# Engineering a nanobody against a general stress protein 17M-like domain

The target was a general stress protein 17M-like domain-containing protein from Chloroflexota.

Target sequence: MAKTVVRLFKDSQQAEKAVADLKAAGYTAEDIGILTASISAAKRLAGDTTIAKDLSLPEAGPVCAIGPVAAVLNEVLTSKGDGEAALAATLNIPEETVKYYEFGVAMGGVLISVHTDEGRSSKAQEILRFAGAETIEKGARWSKSPGFASASRMTQTNPIDAPMSGDFRRY

Starting nanobody, numbered sequentially along the chain: QVQLQESGGGLVQAGGSLRLSCAVSGIIFSDYNLYWYRQAPGKQRELVAIIPSEGGPFYADSAKGRFTISRDNTKNTVYLQMDNLKPEDTAVYYCNARLRYTQYWGQGTQVTVSS

Co-folded model of the target and the binder:
């Protein structure tokens, strides 16, 4: 069965390691999707693969894409379709989860997807986890350092986000 | 008819604090994701913080631990509390509201941090 493994890296160097390790394990450029707001990170991640530029997503704003993610976003945005919905379908995750990944990407994160099958997905998951990837499901926060956004500031009264209180990874 | 109006900027000594506000009219405020950007002289505009319509905030590394974004949907206002300000925080700060592919920008408010 087809399986897509999706992870967010807070640090582009970790993402570069993940891509290198995936390729060393036999995943090809056609298997690896990449989404980042940084053209310089995209250039380092792409190798010989074409970078799709001049893309925009609702929550992330301007982005660069590589691989399967680039293919789908180029097609949809050329036809003036919904890039967020297309990304959700391609990644096989809910649109709500794509939104949280978009916020991570907007803040400098690198989204990596591995388009594979059930038999190979465990290896891809281990490679991404070893490189330092995190899963953003709902309300997750992310940070390179534990002290940069205090938990008390993240839990200050915000009438909108009360249902998601307290368990976010900082971003 | 949509208006985003920033306020609360000014001159402050390093280590001081400012609270920026952005009052929004002409939209259903509670539906929008709210963003703060800044642009220093000679630099590209950079994202500082996001507070989504649902869920908790996101911060750039430069803002973490010092800045707090919040929103008050009864006042249609998004805030940026800036503590322990540094000279490198000197910039024009802009609020931005987004829903799907629609976005609106404020005019900006100047923040100047003297050493």
């Amino acid at each position: 069965m087809a399986k897509t493994v999706v992870r967010l890296f807070k640090d582009s160097q970790q993402a570069e390691k993940a891509v290198a390790d995936l390729k060393a394990a036999g995943y090809t450029a056609e298997d690896i999707g990449i989404l980042t707001a940084s053209i310089s990170a995209a250039k380092r991640l792409a190798g010989d693969t074409t970078i799709a530029k001049d893309l925009s997503l609702p929550e992330a704003g301007p982005v660069c894409a590589i691989g399967p993610v680039a293919a789908v976003l180029n097609e949809v945005l050329t036809s003036k379709g919904d890039g967020e919905a297309a990304l959700a379908a391609t990644l096989n995750i809910p649109e709500e989860t794509v939104k949280y990944y978009e916020f991570g990407v907007a803040m400098g994160g690198v989204l990596i997807s591995v388009h594979t099958d059930e038999g190979r997905s465990s290896k891809a998951q281990e490679i991404l986890r070893f490189a330092g990837a995190e899963t953003i499901e709902k309300g997750a926060r992310w940070s390179k350092s534990p002290g940069f956004a205090s938990a008390s500031r993240m839990t200050q009264t915000n009438p909108i986000d009360a249902p998601m209180s307290g368990d976010f990874r900082r971003y | 008819q949509v208006q985003l109006q920033e306020s609360g900027g000014g001159l402050v000594q390093a280590g001081g604090s400012l609270r920026l506000s952005c009052a929004v009219s002409g939209i259903i405020f509670s539906d929008y994701n709210l963003y703060w950007y800044r642009q220093a002289p000679g630099k590209q505009r950079e994202l500082v913080a996001i507070i989504p319509s649902e869920g908790g905030p996101f911060y750039a590394d430069s803002a973490k631990g010092r800045f707090t974004i919040s929103r008050d949907n009864t006042k249609n206002t998004v805030y940026l509390q800036m503590d322990n300000l540094k000279p490198e925080d000197t910039a024009v700060y802009y609020c931005n509201a987004r829903l799907r592919y629609t976005q609106y920008w404020g005019q900006g408010t100047q923040v100047t941090v003297s050493s």

All structures and binding effects described here were predicted by computation, not measured.

## CDR3 at the target's Pro58 and Gly83 loops

The first variant carried the binder mutations Ser53→Ala + Tyr101→Phe. Ser53, in CDR2, had no lasting target contact, while Tyr101, in CDR3, lay against target Pro58 and hydrogen-bonded to the Gly83 backbone. The variant ranked far lower than the starting design, which remained the incumbent, or best design so far. No reliable binding pose emerged. Phenylalanine lacks tyrosine's hydroxyl, so a lost hydrogen bond was a plausible cause.

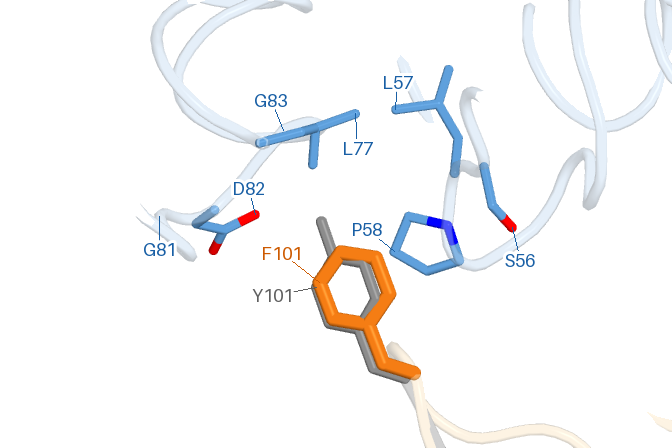
Tyr101→Phe on the incumbent's pose near target Pro58 and Gly83, with the old side chain gray, the new one orange and target residues blue. In every panel, a dashed line is a polar contact in that particular model; a bond that most other predictions lack is treated as absent in the text.

Ser53→Thr + Gly56→Phe + Tyr101→Asn replaced the same tyrosine and two CDR2 residues without steady target partners. Predicted binding was greatly reduced, and the binder could not be placed with confidence. Asparagine can form hydrogen bonds, but was probably too short to cover target Pro58 and reach Gly83.

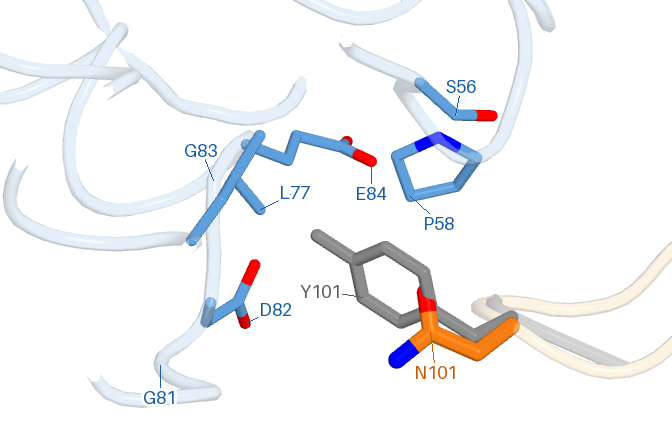
Tyr101→Asn on the incumbent's pose, near target Pro58, Leu77 and Gly83.

In Tyr59→Phe + Tyr101→Glu, Tyr101 changed alongside a CDR2 tyrosine that only grazed target Met107. Computed binding went down sharply, leaving no dependable pose. Glutamate may have been repelled by target Asp82 and Glu84. Together, these variants implicated Tyr101, although none changed it alone.

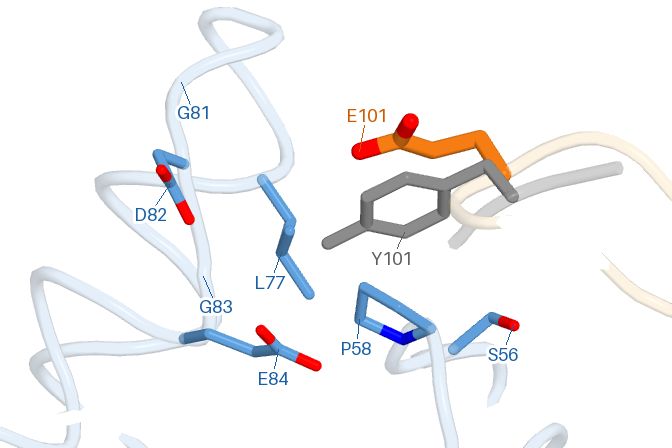
Tyr101→Glu beside target Pro58, Asp82, Gly83 and Glu84.

## CDR1 and CDR2 around target Glu59 and Phe103

Next came Tyr35→Lys + Pro52→Ile. Tyr35, in CDR1, had hydrogen-bonded to the backbone of target Glu59, and Pro52, in CDR2, had rested on Phe103 in a target helix. The pair came out far behind in the prediction, with its placement unresolved. Flexible lysine may have been a poor substitute for a rigidly held hydroxyl, and isoleucine may have reshaped CDR2.

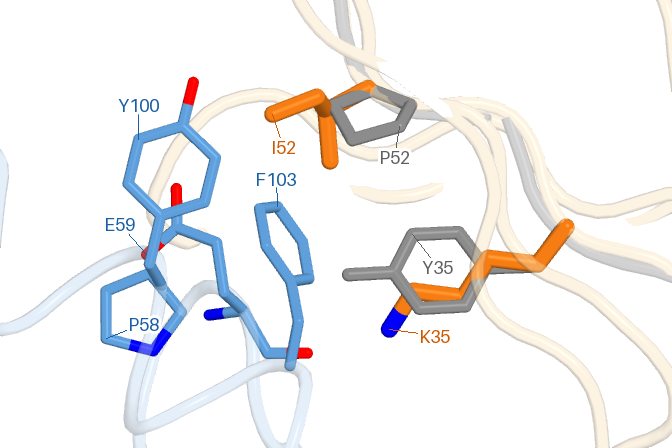
Tyr35→Lys + Pro52→Ile on the incumbent's pose, with target Glu59, Tyr100 and Phe103.

Asn33→Glu + Ser53→Gln altered the noncontacting serine and a CDR1 asparagine that hydrogen-bonded to target Glu59 and leaned on Phe103. This was predicted to destabilize the complex severely. No trustworthy pose remained, but repulsion between the new carboxylate and target Glu59 was a reasonable explanation.

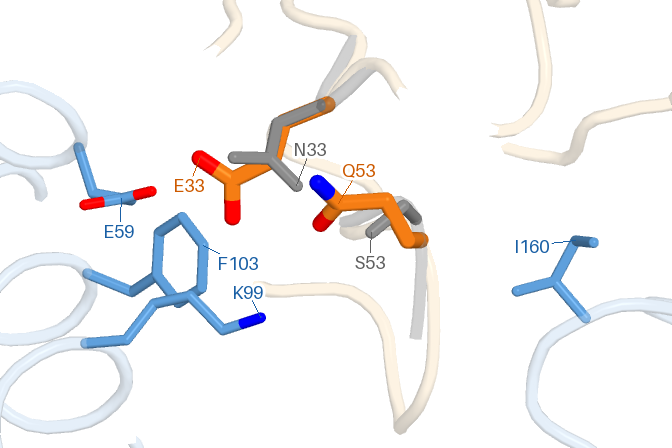
Asn33→Glu + Ser53→Gln on the incumbent's pose, near target Glu59, Lys99 and Phe103.

With Pro52→Ser + Tyr59→Arg, the binder exchanged the proline on target Phe103 and the tyrosine brushing Met107. It ranked much lower and had no well-defined pose. Serine offers neither proline's nonpolar ring nor its backbone restraint, which may have mattered, though the arginine could also have contributed.

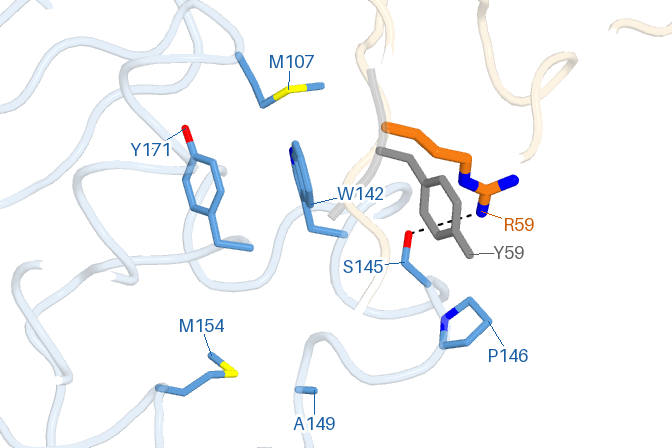
Tyr59→Arg among target Met107, Trp142 and Tyr171.

Asn33→Arg + Gly56→Asp changed the asparagine contacting target Glu59 and Phe103, plus a glycine with no regular partner. Computed binding went down steeply, and the docking became uncertain. A charge opposite to that of target Glu59 was not enough here: arginine may have been too long, or CDR2 may have needed glycine's flexibility.

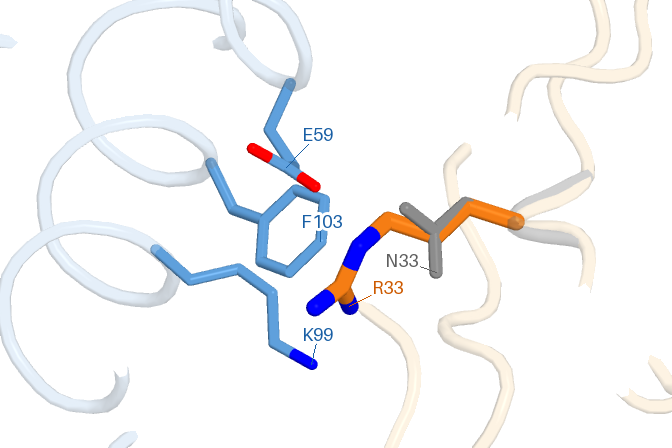
Asn33→Arg on the incumbent's pose, beside target Glu59, Lys99 and Phe103.

Ile50→Tyr + Ser53→Met + Pro57→Ser lay entirely in CDR2. Ile50 had nestled against target Phe103 and Met107, Ser53 had no steady contact, and Pro57 had skimmed target Arg141. The prediction put this variant far behind, without a credible pose. A large, polar-tipped tyrosine may have crowded the hydrophobic patch that isoleucine fitted.

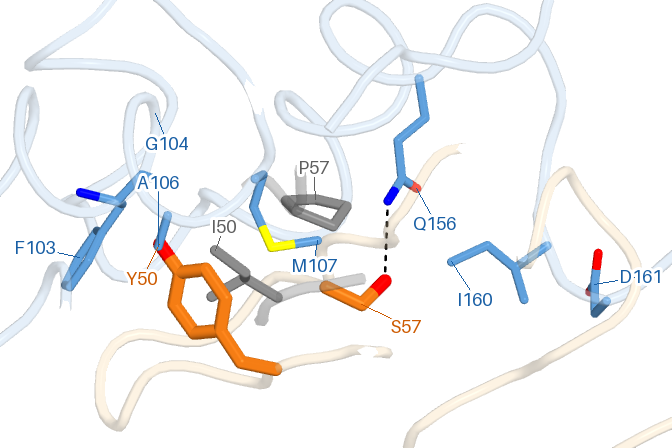
Ile50→Tyr + Pro57→Ser with target Phe103, Met107, Gln156 and Ile160.

Asn33→His + Tyr59→Asn again replaced the partner of target Glu59 and Phe103, along with the tyrosine at the edge of Met107. Predicted binding was improved, and this variant became the incumbent. In a shifted pose, His33 lay against target Glu59 and Phe103 without the former hydrogen bond, while Asn59 lightly touched Met107 and Trp142. Binder Phe58 also gained contact with target Gly104. Histidine's compact, mostly neutral ring may have fitted where glutamate and arginine had not, but either mutation could have produced the gain.

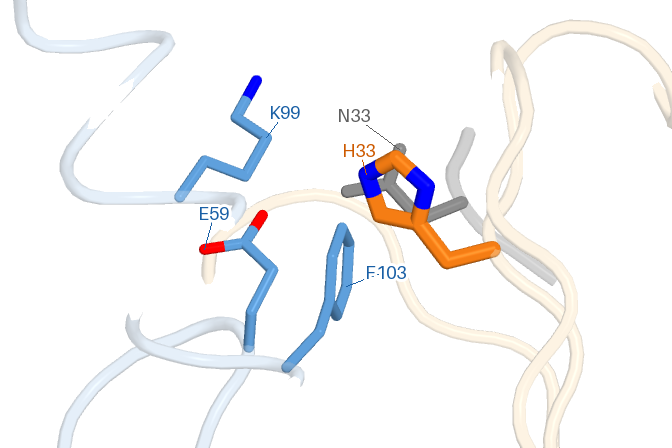
Asn33→His near target Glu59, Lys99 and Phe103.

## The target's Arg141–Trp142 strand and acidic patch

Asp31→Thr + Leu34→Met + Pro57→Thr was built on the new incumbent. Neither CDR1 residue had a persistent target contact, whereas Pro57 now rested on target Arg141 and shared a backbone hydrogen bond with Trp142. The variant ranked higher, and all three mutations were carried forward.

The pose moved again, and Thr57 paired its backbone with those of target Ala140 and Trp142. Binder Gly55 took over from Glu54 in hydrogen-bonding to target Tyr100, and binder Arg98 gained a bond to the target's Pro58 backbone. Unlike proline, threonine has a backbone NH to donate, which probably extended the strand pairing. Thr31 and Met34 made no steady contacts, although indirect effects remained possible.

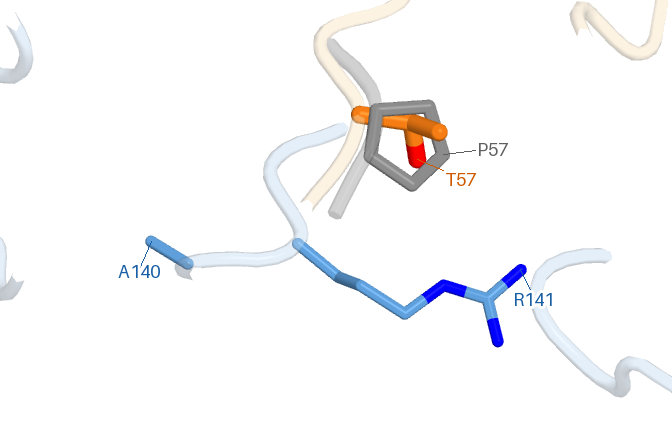
Pro57→Thr beside target Ala140 and Arg141, with the earlier binder laid onto the new pose.

Tyr35→Leu + Thr57→Leu + Arg100→Val involved every CDR. Tyr35 had engaged target Glu59 and Phe103, Thr57 had paired with Ala140 and Trp142, and Arg100 had formed salt bridges with the target's acidic patch of Asp82, Glu84 and Glu95. Predicted binding was drastically reduced, and no clear pose was found. Since leucine can still pair through its backbone, losing the tyrosine and the positive charge seemed the likelier causes.

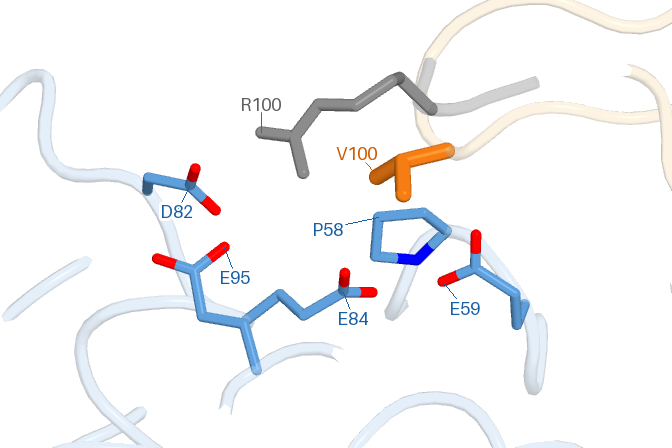
Arg100→Val on the incumbent's pose, near target Asp82, Glu84 and Glu95.

Tyr35→Asp + Phe58→Val changed the same tyrosine and a CDR2 ring seated among target Tyr100, Phe103, Gly104, Met107 and Trp142. The variant came out far behind in the prediction and could not be docked reliably. Valine probably underfilled that hydrophobic site, while aspartate would have brought negative charge close to target Glu59.

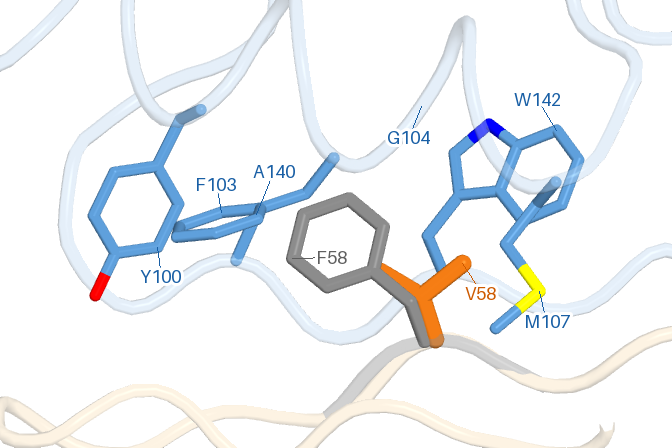
Phe58→Val on the incumbent's pose, among target Tyr100, Phe103, Met107 and Trp142.

Thr31→Leu + Asn59→Tyr + Arg100→Lys followed. Thr31 had no stable partner, Asn59 paired its backbone with target Trp142, and Arg100 bridged the acidic patch. Computed binding went down, though less steeply. In the adjusted pose, Leu31 still lacked a partner and Tyr59 kept the backbone bond. Lys100 reached target Asp82 and Glu95 but not Glu84, suggesting that its amine spanned the patch less well than arginine's broad guanidinium group.

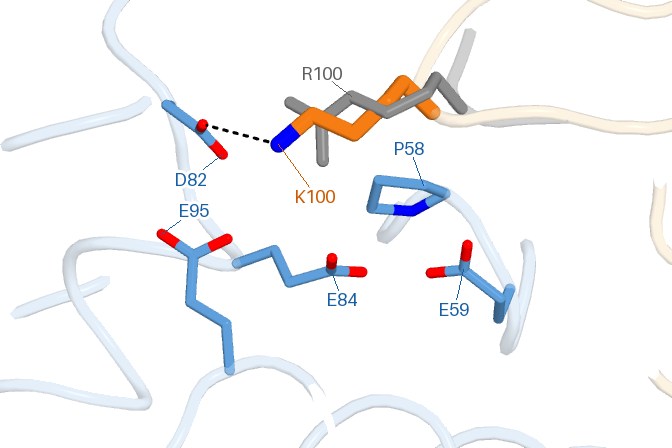
Arg100→Lys with target Asp82, Glu84 and Glu95.

Tyr35→Phe + Ile50→Leu + Thr57→Tyr altered, respectively, the partners of target Glu59 and Phe103, of Phe103 and Met107, and of Ala140 and Trp142. It was predicted to destabilize the complex greatly. Leu50 and Tyr57 preserved the earlier contacts, and Tyr57 added packing against target Arg141 and Asn158. However, the pose shifted, Phe35 only grazed its partners, and binder Arg98 lost its bond to target Pro58. The missing Tyr35 hydroxyl may have outweighed the extra packing.

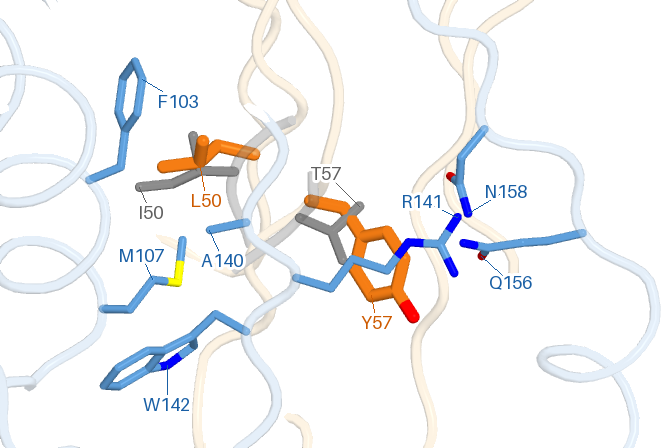
Ile50→Leu + Thr57→Tyr near target Phe103, Met107, Arg141 and Asn158.

Phe58→Met + Asn59→Tyr replaced the ring between the target's helix and Trp142, and its neighbor bonded to the Trp142 backbone. This variant ranked far lower. As the binder moved, Met58 retained only target Phe103 and Met107, while Tyr59 lost the backbone bond and merely brushed Met107 and Tyr171. Binder Thr57 also lost its bond to target Ala140. Because Tyr59 had kept its backbone bond in the Lys100 variant, removal of the Phe58 ring was the more probable cause.

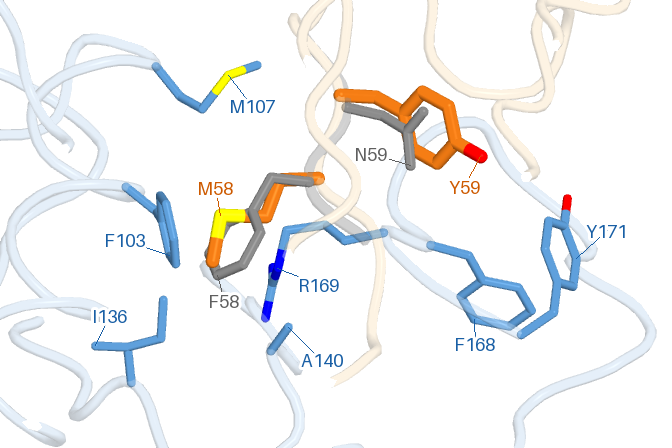
Phe58→Met + Asn59→Tyr near target Phe103, Met107 and Tyr171, with the earlier binder laid onto the new pose.

Tyr35→Phe + Arg100→Met changed the residues that bonded to the target's Glu59 backbone and acidic patch. Predicted binding was much reduced. Phe35 still lay on target Phe103 but made no hydrogen bond, and Met100 had only glancing contact with Pro58 and Glu59. In the altered pose, binder Arg98 switched from the backbone of target Pro58 to that of Glu59. Similar bulk apparently could not replace the hydroxyl and the charge, though their separate costs were unresolved.

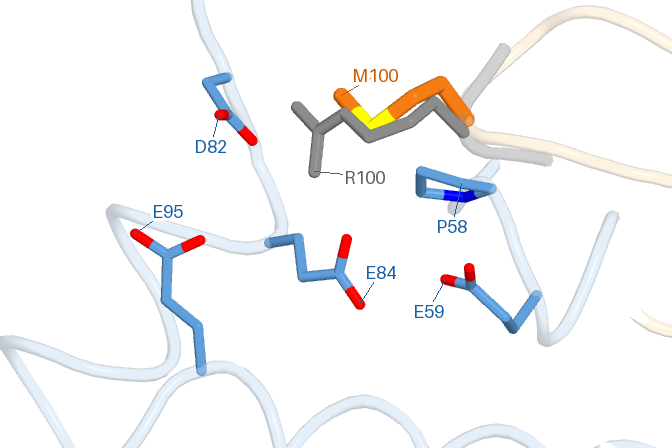
Arg100→Met near target Pro58, Glu59, Asp82, Glu84 and Glu95.

Thr57→Glu + Leu99→Lys replaced the threonine paired with target Ala140 and Trp142, and a CDR3 leucine without a steady contact. Computed binding went up, making this variant the incumbent. The pose shifted, but Glu57 kept the backbone pairing while lying against target Arg141 and forming a salt bridge with it. Lys99 found no lasting partner, so the new charge pair was the likelier explanation, although lysine could have helped through longer-range attraction.

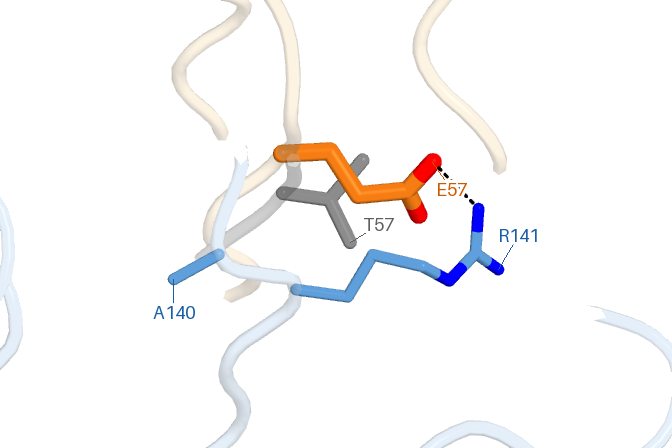
Thr57→Glu beside target Ala140 and Arg141.

## The interface as a whole

This last incumbent was the best design overall and ranked far higher than the start. It carried Asp31→Thr + Asn33→His + Leu34→Met + Pro57→Glu + Tyr59→Asn + Leu99→Lys.

Final sequence: QVQLQESGGGLVQAGGSLRLSCAVSGIIFSTYHMYWYRQAPGKQRELVAIIPSEGGEFNADSAKGRFTISRDNTKNTVYLQMDNLKPEDTAVYYCNARKRYTQYWGQGTQVTVSS

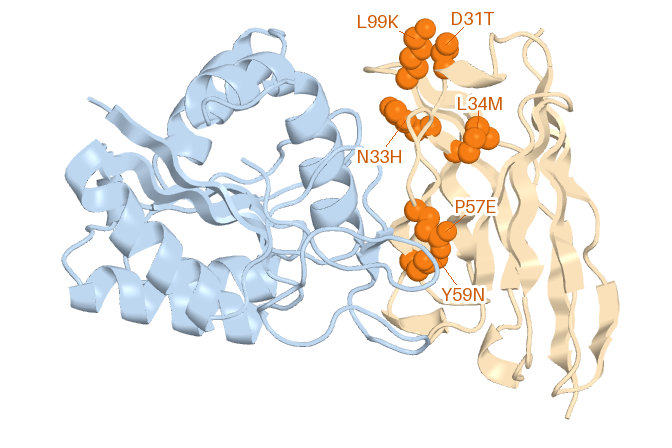
The final complex, with the target pale blue, the binder pale orange and side chains that differ from the start as orange spheres.

Because mutations always came in groups, the preferences at single positions were inferences. The predictions favored a hydrophobic center over target Phe103 and Met107, formed by the binder's aromatic Phe58 and nonpolar Leu47, Ile50 and Pro52, with the compact His33 ring alongside. They also favored backbone pairing from binder positions 57 and 59 to target Ala140 and Trp142. Position 57 did best with a backbone NH and an acidic side chain for target Arg141, and position 59 with asparagine. Binder Asp61, never mutated, extended this edge to target Lys144 and Ser145.

Around that center, the favored designs kept tyrosines at binder positions 35 and 101 to hydrogen-bond to the target backbone at Glu59 and Gly83. Binder Arg98 bonded to the target's Pro58 backbone, and Arg100 faced the acidic patch, bridging only Asp82 in the final model. The predictions argued against removing those tyrosine hydroxyls or the charge at 100, giving up the ring at 58, placing a bulky aromatic at 50, replacing Pro52, or putting fully charged side chains at 33 or 35.